Side-chain edits in a minibinder against an archease domain protein

The target was an archease domain-containing protein from an Elusimicrobiota bacterium.

Target sequence: MPFERIDSSGDAGIRAWGPDAHAAFSALGDGFYSLLTDASLVSPAGGLSLAVKAPTLESLAVKFLNELIHRAEEERFLGASCDARYSFSGGEHRLSVVILGEKFSSKKHTRGLMPKSATYHDLFAGPAGAGWEIRVILDA

Starting binder, the first reference: MSESKKEKIKDLIHKLGIKVIYRKPDDDTEAFEIGPVKDDNGNHESFKELLKLLKEEDISYDEFFEVLKELNQ

Co-folded model of the target and the binder:
């Protein structure tokens, strides 16, 4: 899986990567849900689709994760897989995401970390090497 | 996107009983909850069938989201 948890100074984070921006943002979403639960136990029973825009790649990543946090908190939505499509047009960065998943059930799912927000601390989002990488630290 | 493709998406959503809830938390964010319906044995199949149609018809997520928005306006 093209993501890994970052654990530094008491804060959890996500490092995600891929051959292009689509893959890196998809992995970022997958990495996020892996912090919340055992994603192998989440069925693709329904969906959450998001369109997000922002003036920078960094703010796009933060806004994307903050929306996922919000949906997990308010609707208890857990993602099994994320498919993100990135574009840049008219001076704005855009992300269109389809997330397959379901609502949390204590009879089925495990409880993991529940972050409060994504932060700009040590944030990176963009081309790295031959592909793309995104690193976000979460306030848990 | 052609009217024929839009109609295929709308018809499939209706046939499968898929519910769509549109939300706009702020100017920069749109969200679409796409949930299963009461006939839950097919809820994996229902949503996957919709995504298969998008792929077969070469429909982008942006085009798909516009159809979802039309259904909720």
């Amino acid at each position: 899986m093209p993501f890994e948890r970052i654990d530094s100074s008491g804060d959890a984070g996500i490092r995600a990567w891929g051959p292009d921006a689509h893959a890196a943002f998809s992995a970022l979403g997958d990495g996020f849900y892996s912090l919340l639960t055992d994603a192998s136990l989440v069925s693709p029973a329904g969906g959450l689709s998001l369109a997000v825009k922002a003036p920078t790649l960094e703010s796009l990543a933060v806004k994307f994760l903050n929306e996922l946090i919000h949906r997990a908190e308010e609707e208890r939505f857990l993602g099994a897989s994320c498919d993100a499509r990135y574009s840049f047009s008219g001076g704005e960065h855009r992300l269109s995401v389809v997330i397959l998943g379901e609502k949390f059930s204590s009879k089925k799912h495990t409880r993991g970390l529940m972050p409060k927000s994504a932060t700009y601390h040590d944030l990176f989002a963009g081309p790295a090497g031959a592909g793309w990488e995104i690193r976000v630290i979460l306030d848990a | 996107m052609s009217e024929s493709k839009k109609e295929k998406i709308k018809d499939l959503i209706h046939k499968l009983g898929i519910k769509v809830i549109y939300r706009k938390p702020d100017d920069d964010t749109e969200a679409f909850e796409i949930g299963p319906v009461k006939d839950d044995n097919g809820n994996h199949e229902s949503f996957k069938e919709l995504l298969k149609l998008l792929k077969e018809e070469d429909i982008s997520y942006d085009e798909f989201f516009e159809v979802l928005k039309e259904l909720n306006q």

All structures and effects on binding described here were computed rather than measured.

With A31I+F32D+I34V, predicted binding deteriorated sharply from the reference. These binder positions lay on the second strand, where Phe32 and Ile34 had formed backbone hydrogen bonds with target Ser49 and Gly47 and rested against them. The variant could not be placed reliably; a charge replacing the aromatic ring may have disturbed this strand pairing.

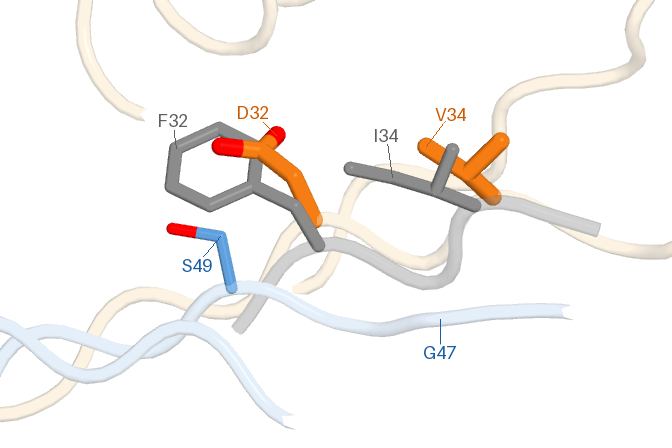
I34V and F32D near target Gly47 and Ser49, with old side chains gray, new ones orange and target residues blue. Here and below, any dashes link polar atoms that lie close in one sampled model; a bond that most other predictions lack is treated as absent in the text.

The A31L+F32E+I34L variant was expected to bind far more weakly than the reference. Binder Ala31 had only grazed target Ser49, Leu50 and Glu67, and Phe32 again became an acid. No dependable complex emerged, so the edits could not be assessed separately.

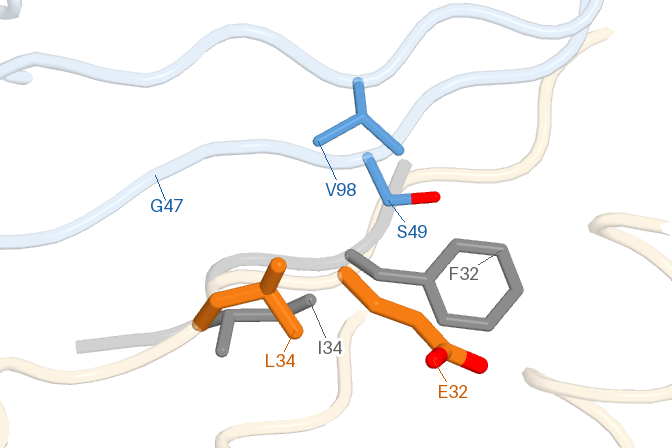
I34L and F32E near target Gly47, Ser49 and Val98.

As for R23W+D62E+F65Y, the binder ended up binding much worse in the model. Trp23, on the first strand, replaced a like-charge pairing with packing against target Arg71 and hydrogen-bonded to target Glu67. On the third helix, however, Glu62 lost the hydrogen bond to target Ser96. Phe65 had covered target Ser49, Leu50, Ala51, Ser96 and Val98, whereas Tyr65 kept only Ala51. These losses probably outweighed the gain.

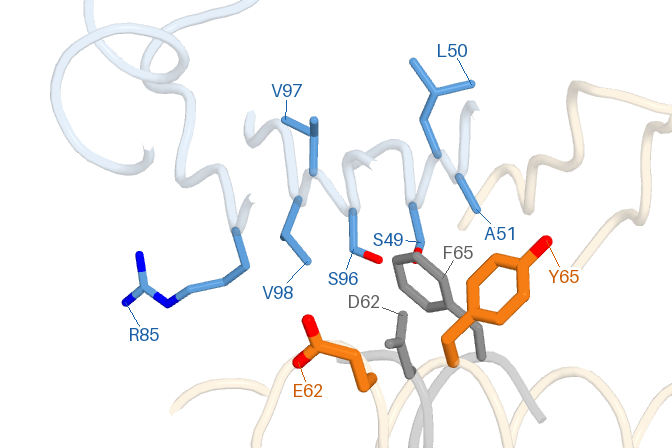
F65Y and D62E near target Ala51, Ser96 and Val98.

Judged against the reference, the predicted hold of E30R+F47E+F65W was far looser, and its placement was uncertain. Binder Glu30 had paired through its backbone with target Ala51, and Phe47, on the second helix, had lain against target Gly46, Gly47, Val98 and Leu100. A charge on that nonpolar patch, or a bulkier ring at binder position 65, could have been responsible.

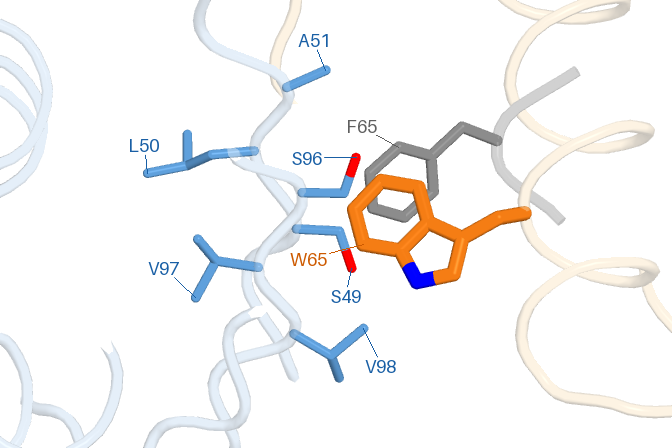
F65W, laid onto the reference pose, near target Ser49, Ala51 and Val98.

For D28P+A31S+I34E, computed binding fell steeply, and no trustworthy pose was found. The binder's loop residue Asp28 had made a backbone hydrogen bond with target Lys53 and a salt bridge with target Lys63. Proline lacks both the charge and a backbone NH, while Glu34 put an acid where a nonpolar chain had met target Gly47. Either might have been costly.

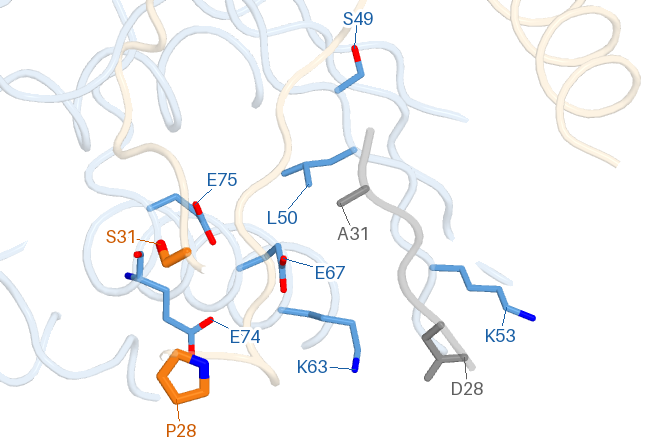
D28P and A31S, laid onto the reference pose, near target Ser49, Lys53, Lys63 and Glu67.

The E33M variant was predicted to bind more strongly than the reference. Glu33, on the second strand, had formed a salt bridge with target Arg71 but sat near the like-charged target Glu75. Met33 instead nestled against target Leu48, Glu75 and Phe77. Relief of repulsion and added packing apparently repaid the lost bridge. This variant became the reference.

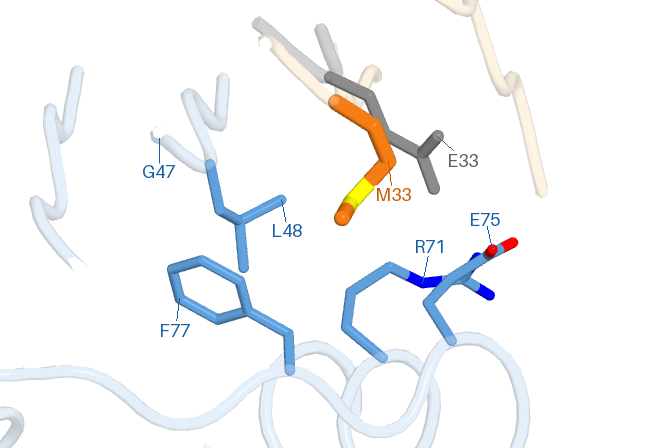
E33M near target Leu48, Arg71, Glu75 and Phe77.

With P25I+D28A+I34L, the binder ended up binding better in the prediction. On the first strand, Ile25 pressed against target Glu67, which proline had only brushed. Ala28 gave up salt bridging but kept the backbone bond to target Lys53 and escaped the like charge of target Glu92. Leu34 preserved the contacts with target Gly47. No edit could be credited alone, and all were carried into the new reference.

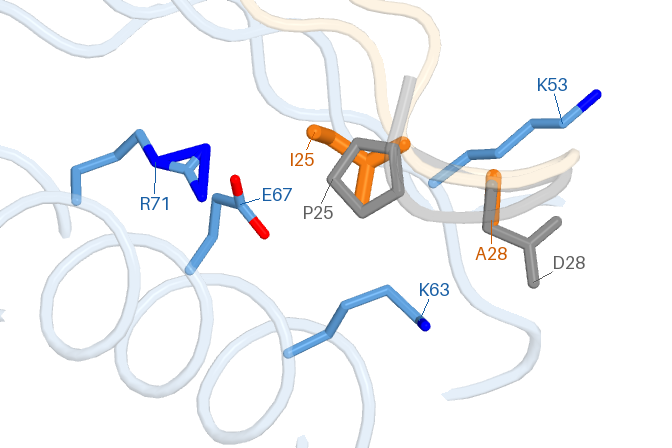
D28A and P25I near target Lys53, Lys63 and Glu67.

The modelled hold of D40E was neither firmer nor looser than that of the reference. Neither acid at this binder loop position made lasting contact with the target, so the extra length presumably mattered little. The edit was not kept.

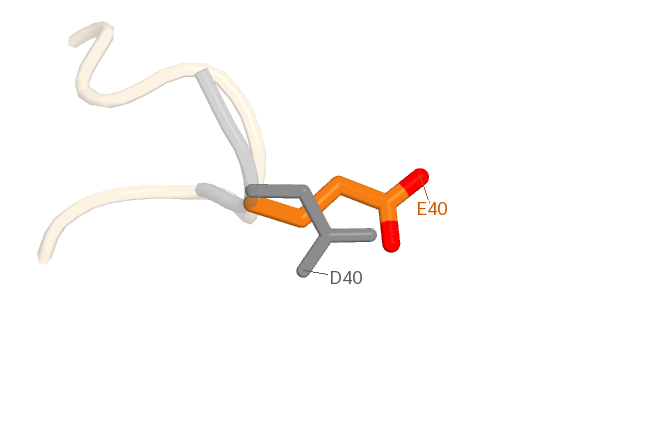
D40E, with no target residue close enough to be drawn.

With Y61I, predicted binding deteriorated greatly. Tyr61, on the third helix, had hydrogen-bonded to target Asp83 and lain across Asp83, Arg85, Ser96 and Val98. Ile61 reached only Val98, and binder Phe65 lost touch with target Ser96. The site seemed to need the reach of the ring and its hydroxyl, which nonpolar character alone could not replace.

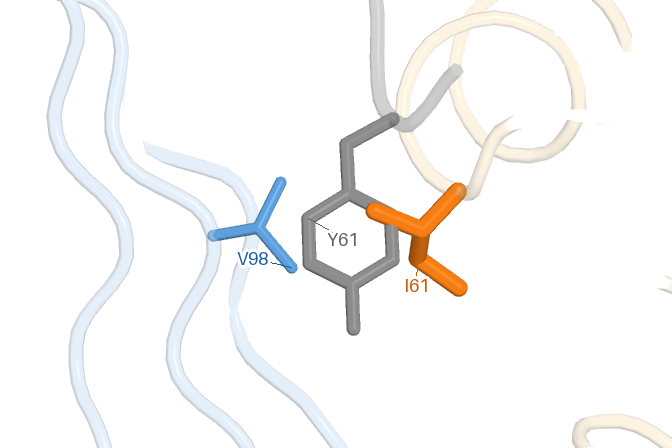
Y61I near target Val98, with the old binder laid onto the new pose.

The A28N+V37A+L51D variant was expected to bind far more weakly than the reference. Asn28 kept the contacts of alanine, but Ala37, in a loop, lost the backbone bond to target Ala45. On the second helix, Asp51 abandoned the packing of leucine against target Leu100. These losses were the likelier causes, despite new contacts from binder Tyr22.

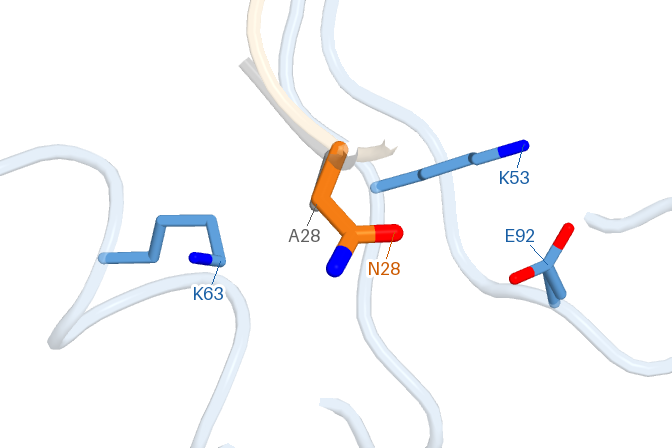
A28N near target Lys53, Lys63 and Glu92.

As for D26R, modelled binding ended up much worse. Asp26, on the first strand, had formed a salt bridge with target Lys63, whereas Arg26 found no stable partner, and binder Ala28 also slipped off that lysine. A positive charge was probably unwelcome so near it.

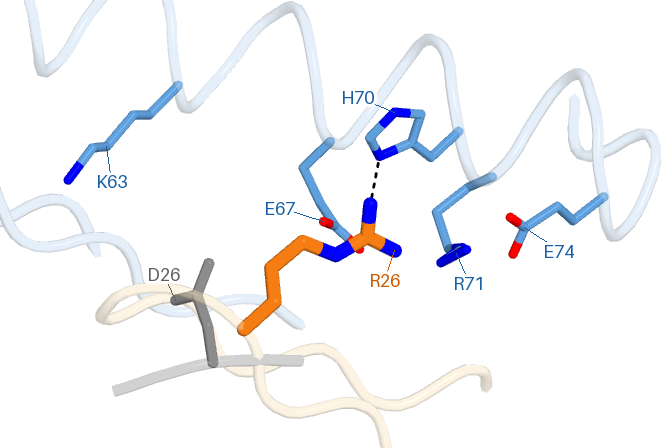
D26R near target Lys63, Glu67 and Arg71.

Against the reference, the computed hold of A31H+Y61K+D62N was far looser, with no credible placement. The edits enlarged binder residue 31, removed the Tyr61 ring and neutralized Asp62, the hydrogen-bond partner of target Ser96. Given the result for Y61I, losing the tyrosine was a plausible cause.

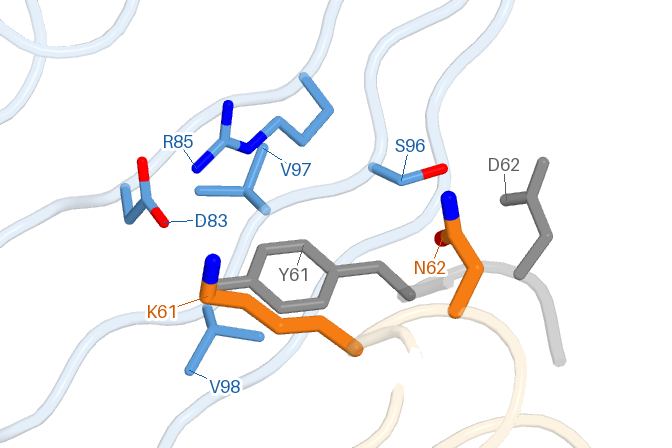
Y61K and D62N, laid onto the reference pose, near target Asp83, Arg85 and Ser96.

With F32N, predicted binding dropped sharply. Asn32 kept the backbone bond to target Ser49 and added another hydrogen bond to it, but lost the packing of the ring. Binder Asp26 and Ala28 also disengaged from target Lys63. A polar contact was evidently a poor substitute for the broad aromatic surface.

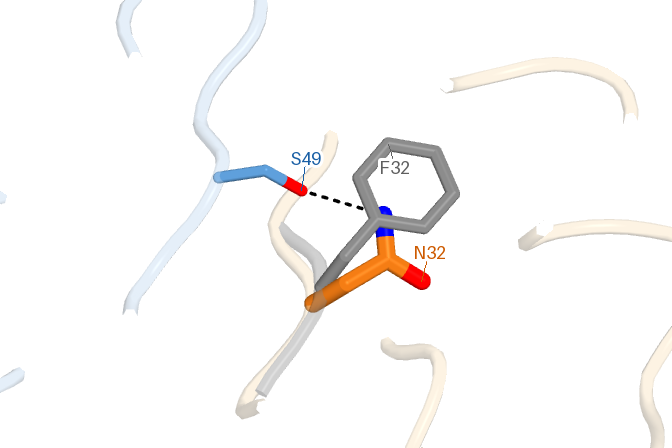
F32N beside target Ser49.

The A28D+A31V+F47L variant was expected to bind more strongly than the reference. The restored Asp28 formed salt bridges with target Lys53 and Lys63, although binder Asp26 lost its own bridge. Val31 settled against target Glu67, which alanine had only grazed. Leu47 kept target Gly46 and Leu100 but released Ala45, and binder Lys48 gained contact with target Pro44. The edits, whose separate effects were unresolved, together made the new reference.

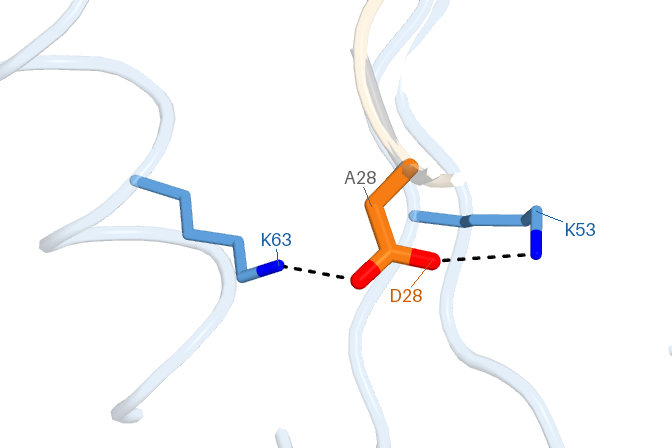
A28D near target Lys53 and Lys63.

As for F32L+L47M+F65I, the binder ended up binding much worse in the model. Met47 gained contacts with target Pro44 and Gly47. Leu32, however, kept only its backbone bond to target Ser49, and Ile65 retained just Ser49 from the wide patch under phenylalanine. The aliphatic chains probably covered too little of the target's strands.

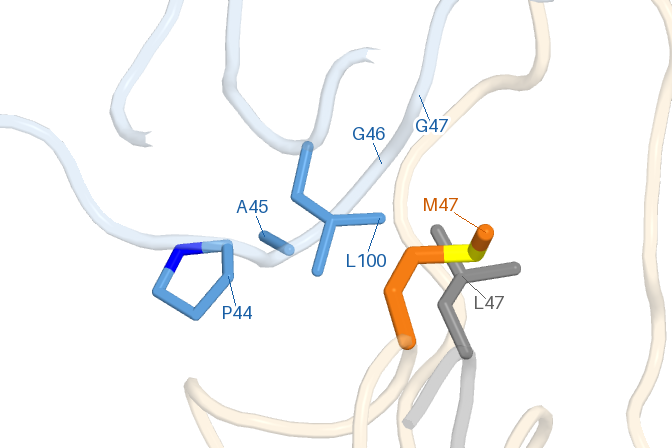
L47M near target Pro44, Gly46, Gly47 and Leu100.

The predicted hold of R23S+H44I+F65Y was far looser than that of the reference. Ser23 lost the salt bridge that arginine had by then formed with target Glu75. In the loop, Ile44 kept target Ala45 but lost the histidine's contacts with Ser43 and Pro44. Tyr65 gained hydrogen bonds to target Ser49 and the backbone of Leu50 and Val97, yet left Val98. The new bonds apparently did not compensate.

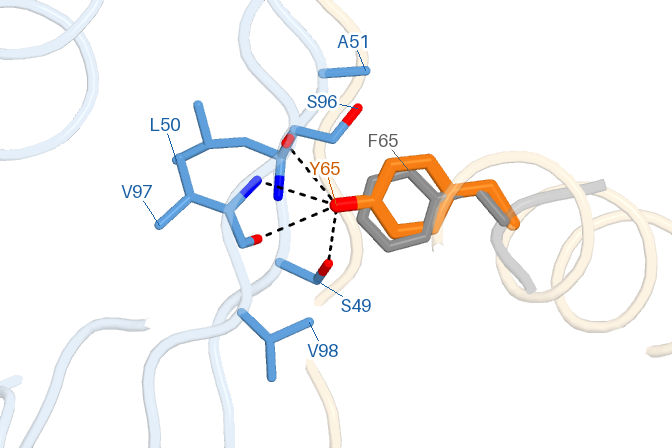
F65Y near target Ser49, Leu50, Val97 and Val98.

With R23I+D28G+F32M, computed binding deteriorated. Ile23 only skimmed target Arg71 and Glu75, Gly28 lost the salt bridges to target Lys53 and Lys63, and Met32 no longer rested on target Ser49. The backbone bonds at binder positions 28 and 32 survived, suggesting that the side chains added to what strand pairing supplied.

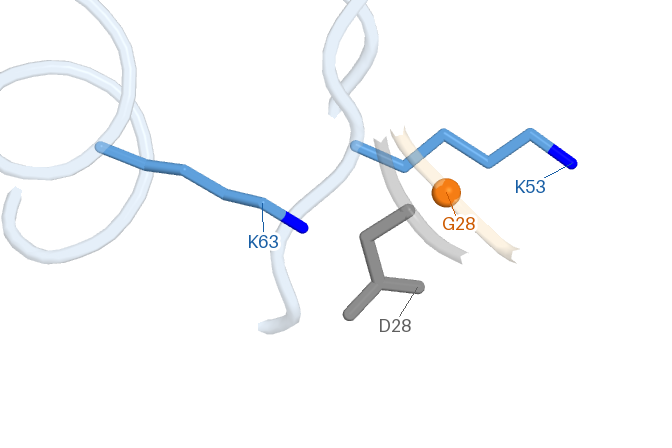
D28G near target Lys53 and Lys63.

The V31T+L47S+F65Y variant was predicted to bind far more weakly than the reference. Thr31 still met target Glu67. Ser47 traded packing against target Gly46 for hydrogen bonds to the backbone of Pro44 and Ala45, and Tyr65 again bonded to the target's backbone while leaving Val98. Added polarity seemed a poor exchange for nonpolar contact.

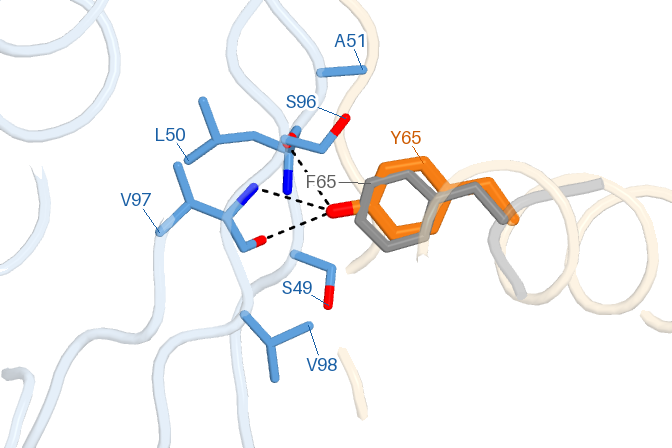
F65Y near target Leu50, Ala51, Val97 and Val98.

As for D27S+V31F+L34V, modelled binding ended up worse. Loop residue Ser27, like aspartate, hardly reached target Lys53. Phe31 met target Leu48 and Arg71 instead of Glu67, and Val34 kept its backbone bond to target Gly47 without the packing. Binder Val37 also lost its bond to target Ala45, so this end of the pairing may have loosened.

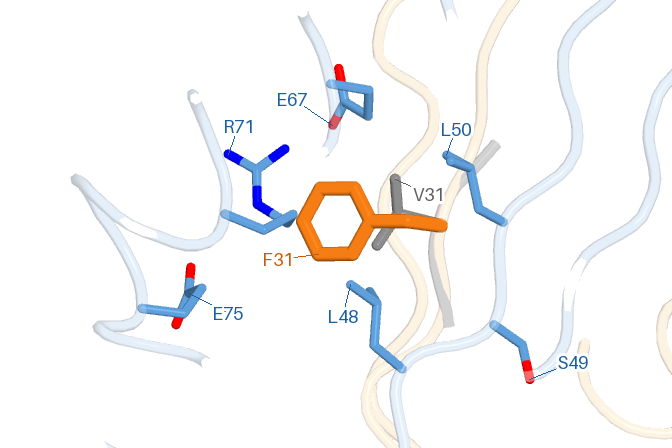
V31F near target Leu48, Glu67 and Arg71.

The best design overall was the last reference, which differed from the start by P25I+A31V+E33M+I34L+F47L. It was predicted to bind far better than the starting binder, with a confidently modelled interface.

Final sequence: MSESKKEKIKDLIHKLGIKVIYRKIDDDTEVFMLGPVKDDNGNHESLKELLKLLKEEDISYDEFFEVLKELNQ

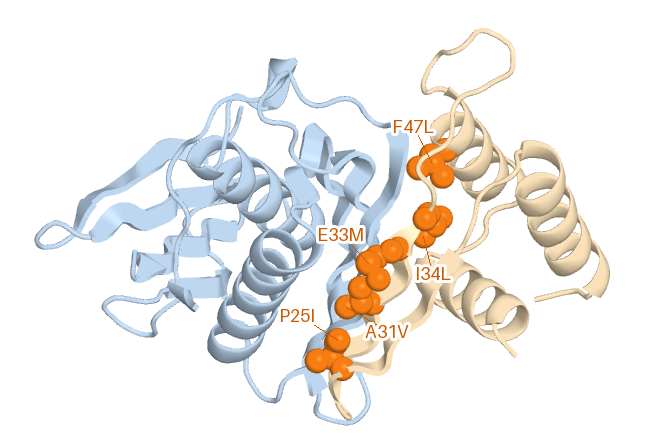
The final complex, with the target pale blue, the binder pale orange and side chains that differ from the start as orange spheres.

The predictions favored a binder whose residues 28, 30, 32, 34 and 37 paired through the backbone with target Lys53, Ala51, Ser49, Gly47 and Ala45. Single edits supported an aromatic ring at binder position 32, methionine over glutamate at 33, and tyrosine at 61, facing target Asp83 and Arg85. Combined edits suggested, less directly, phenylalanine at 65, valine at 31, and sizeable nonpolar chains at 25, 34, 47 and 51, the last two covering target Leu100. Aspartate suited binder position 28, beside the target's lysines, and 62, beside target Ser96.

The predictions argued against arginine at binder position 26 and against removing the rings at 32 and 61. Acids at 32, 34, 47 or 51 and tyrosine at 65 appeared only in much poorer variants, though always alongside other edits. Across the target's strands, new hydrogen bonds did not appear to repay lost packing.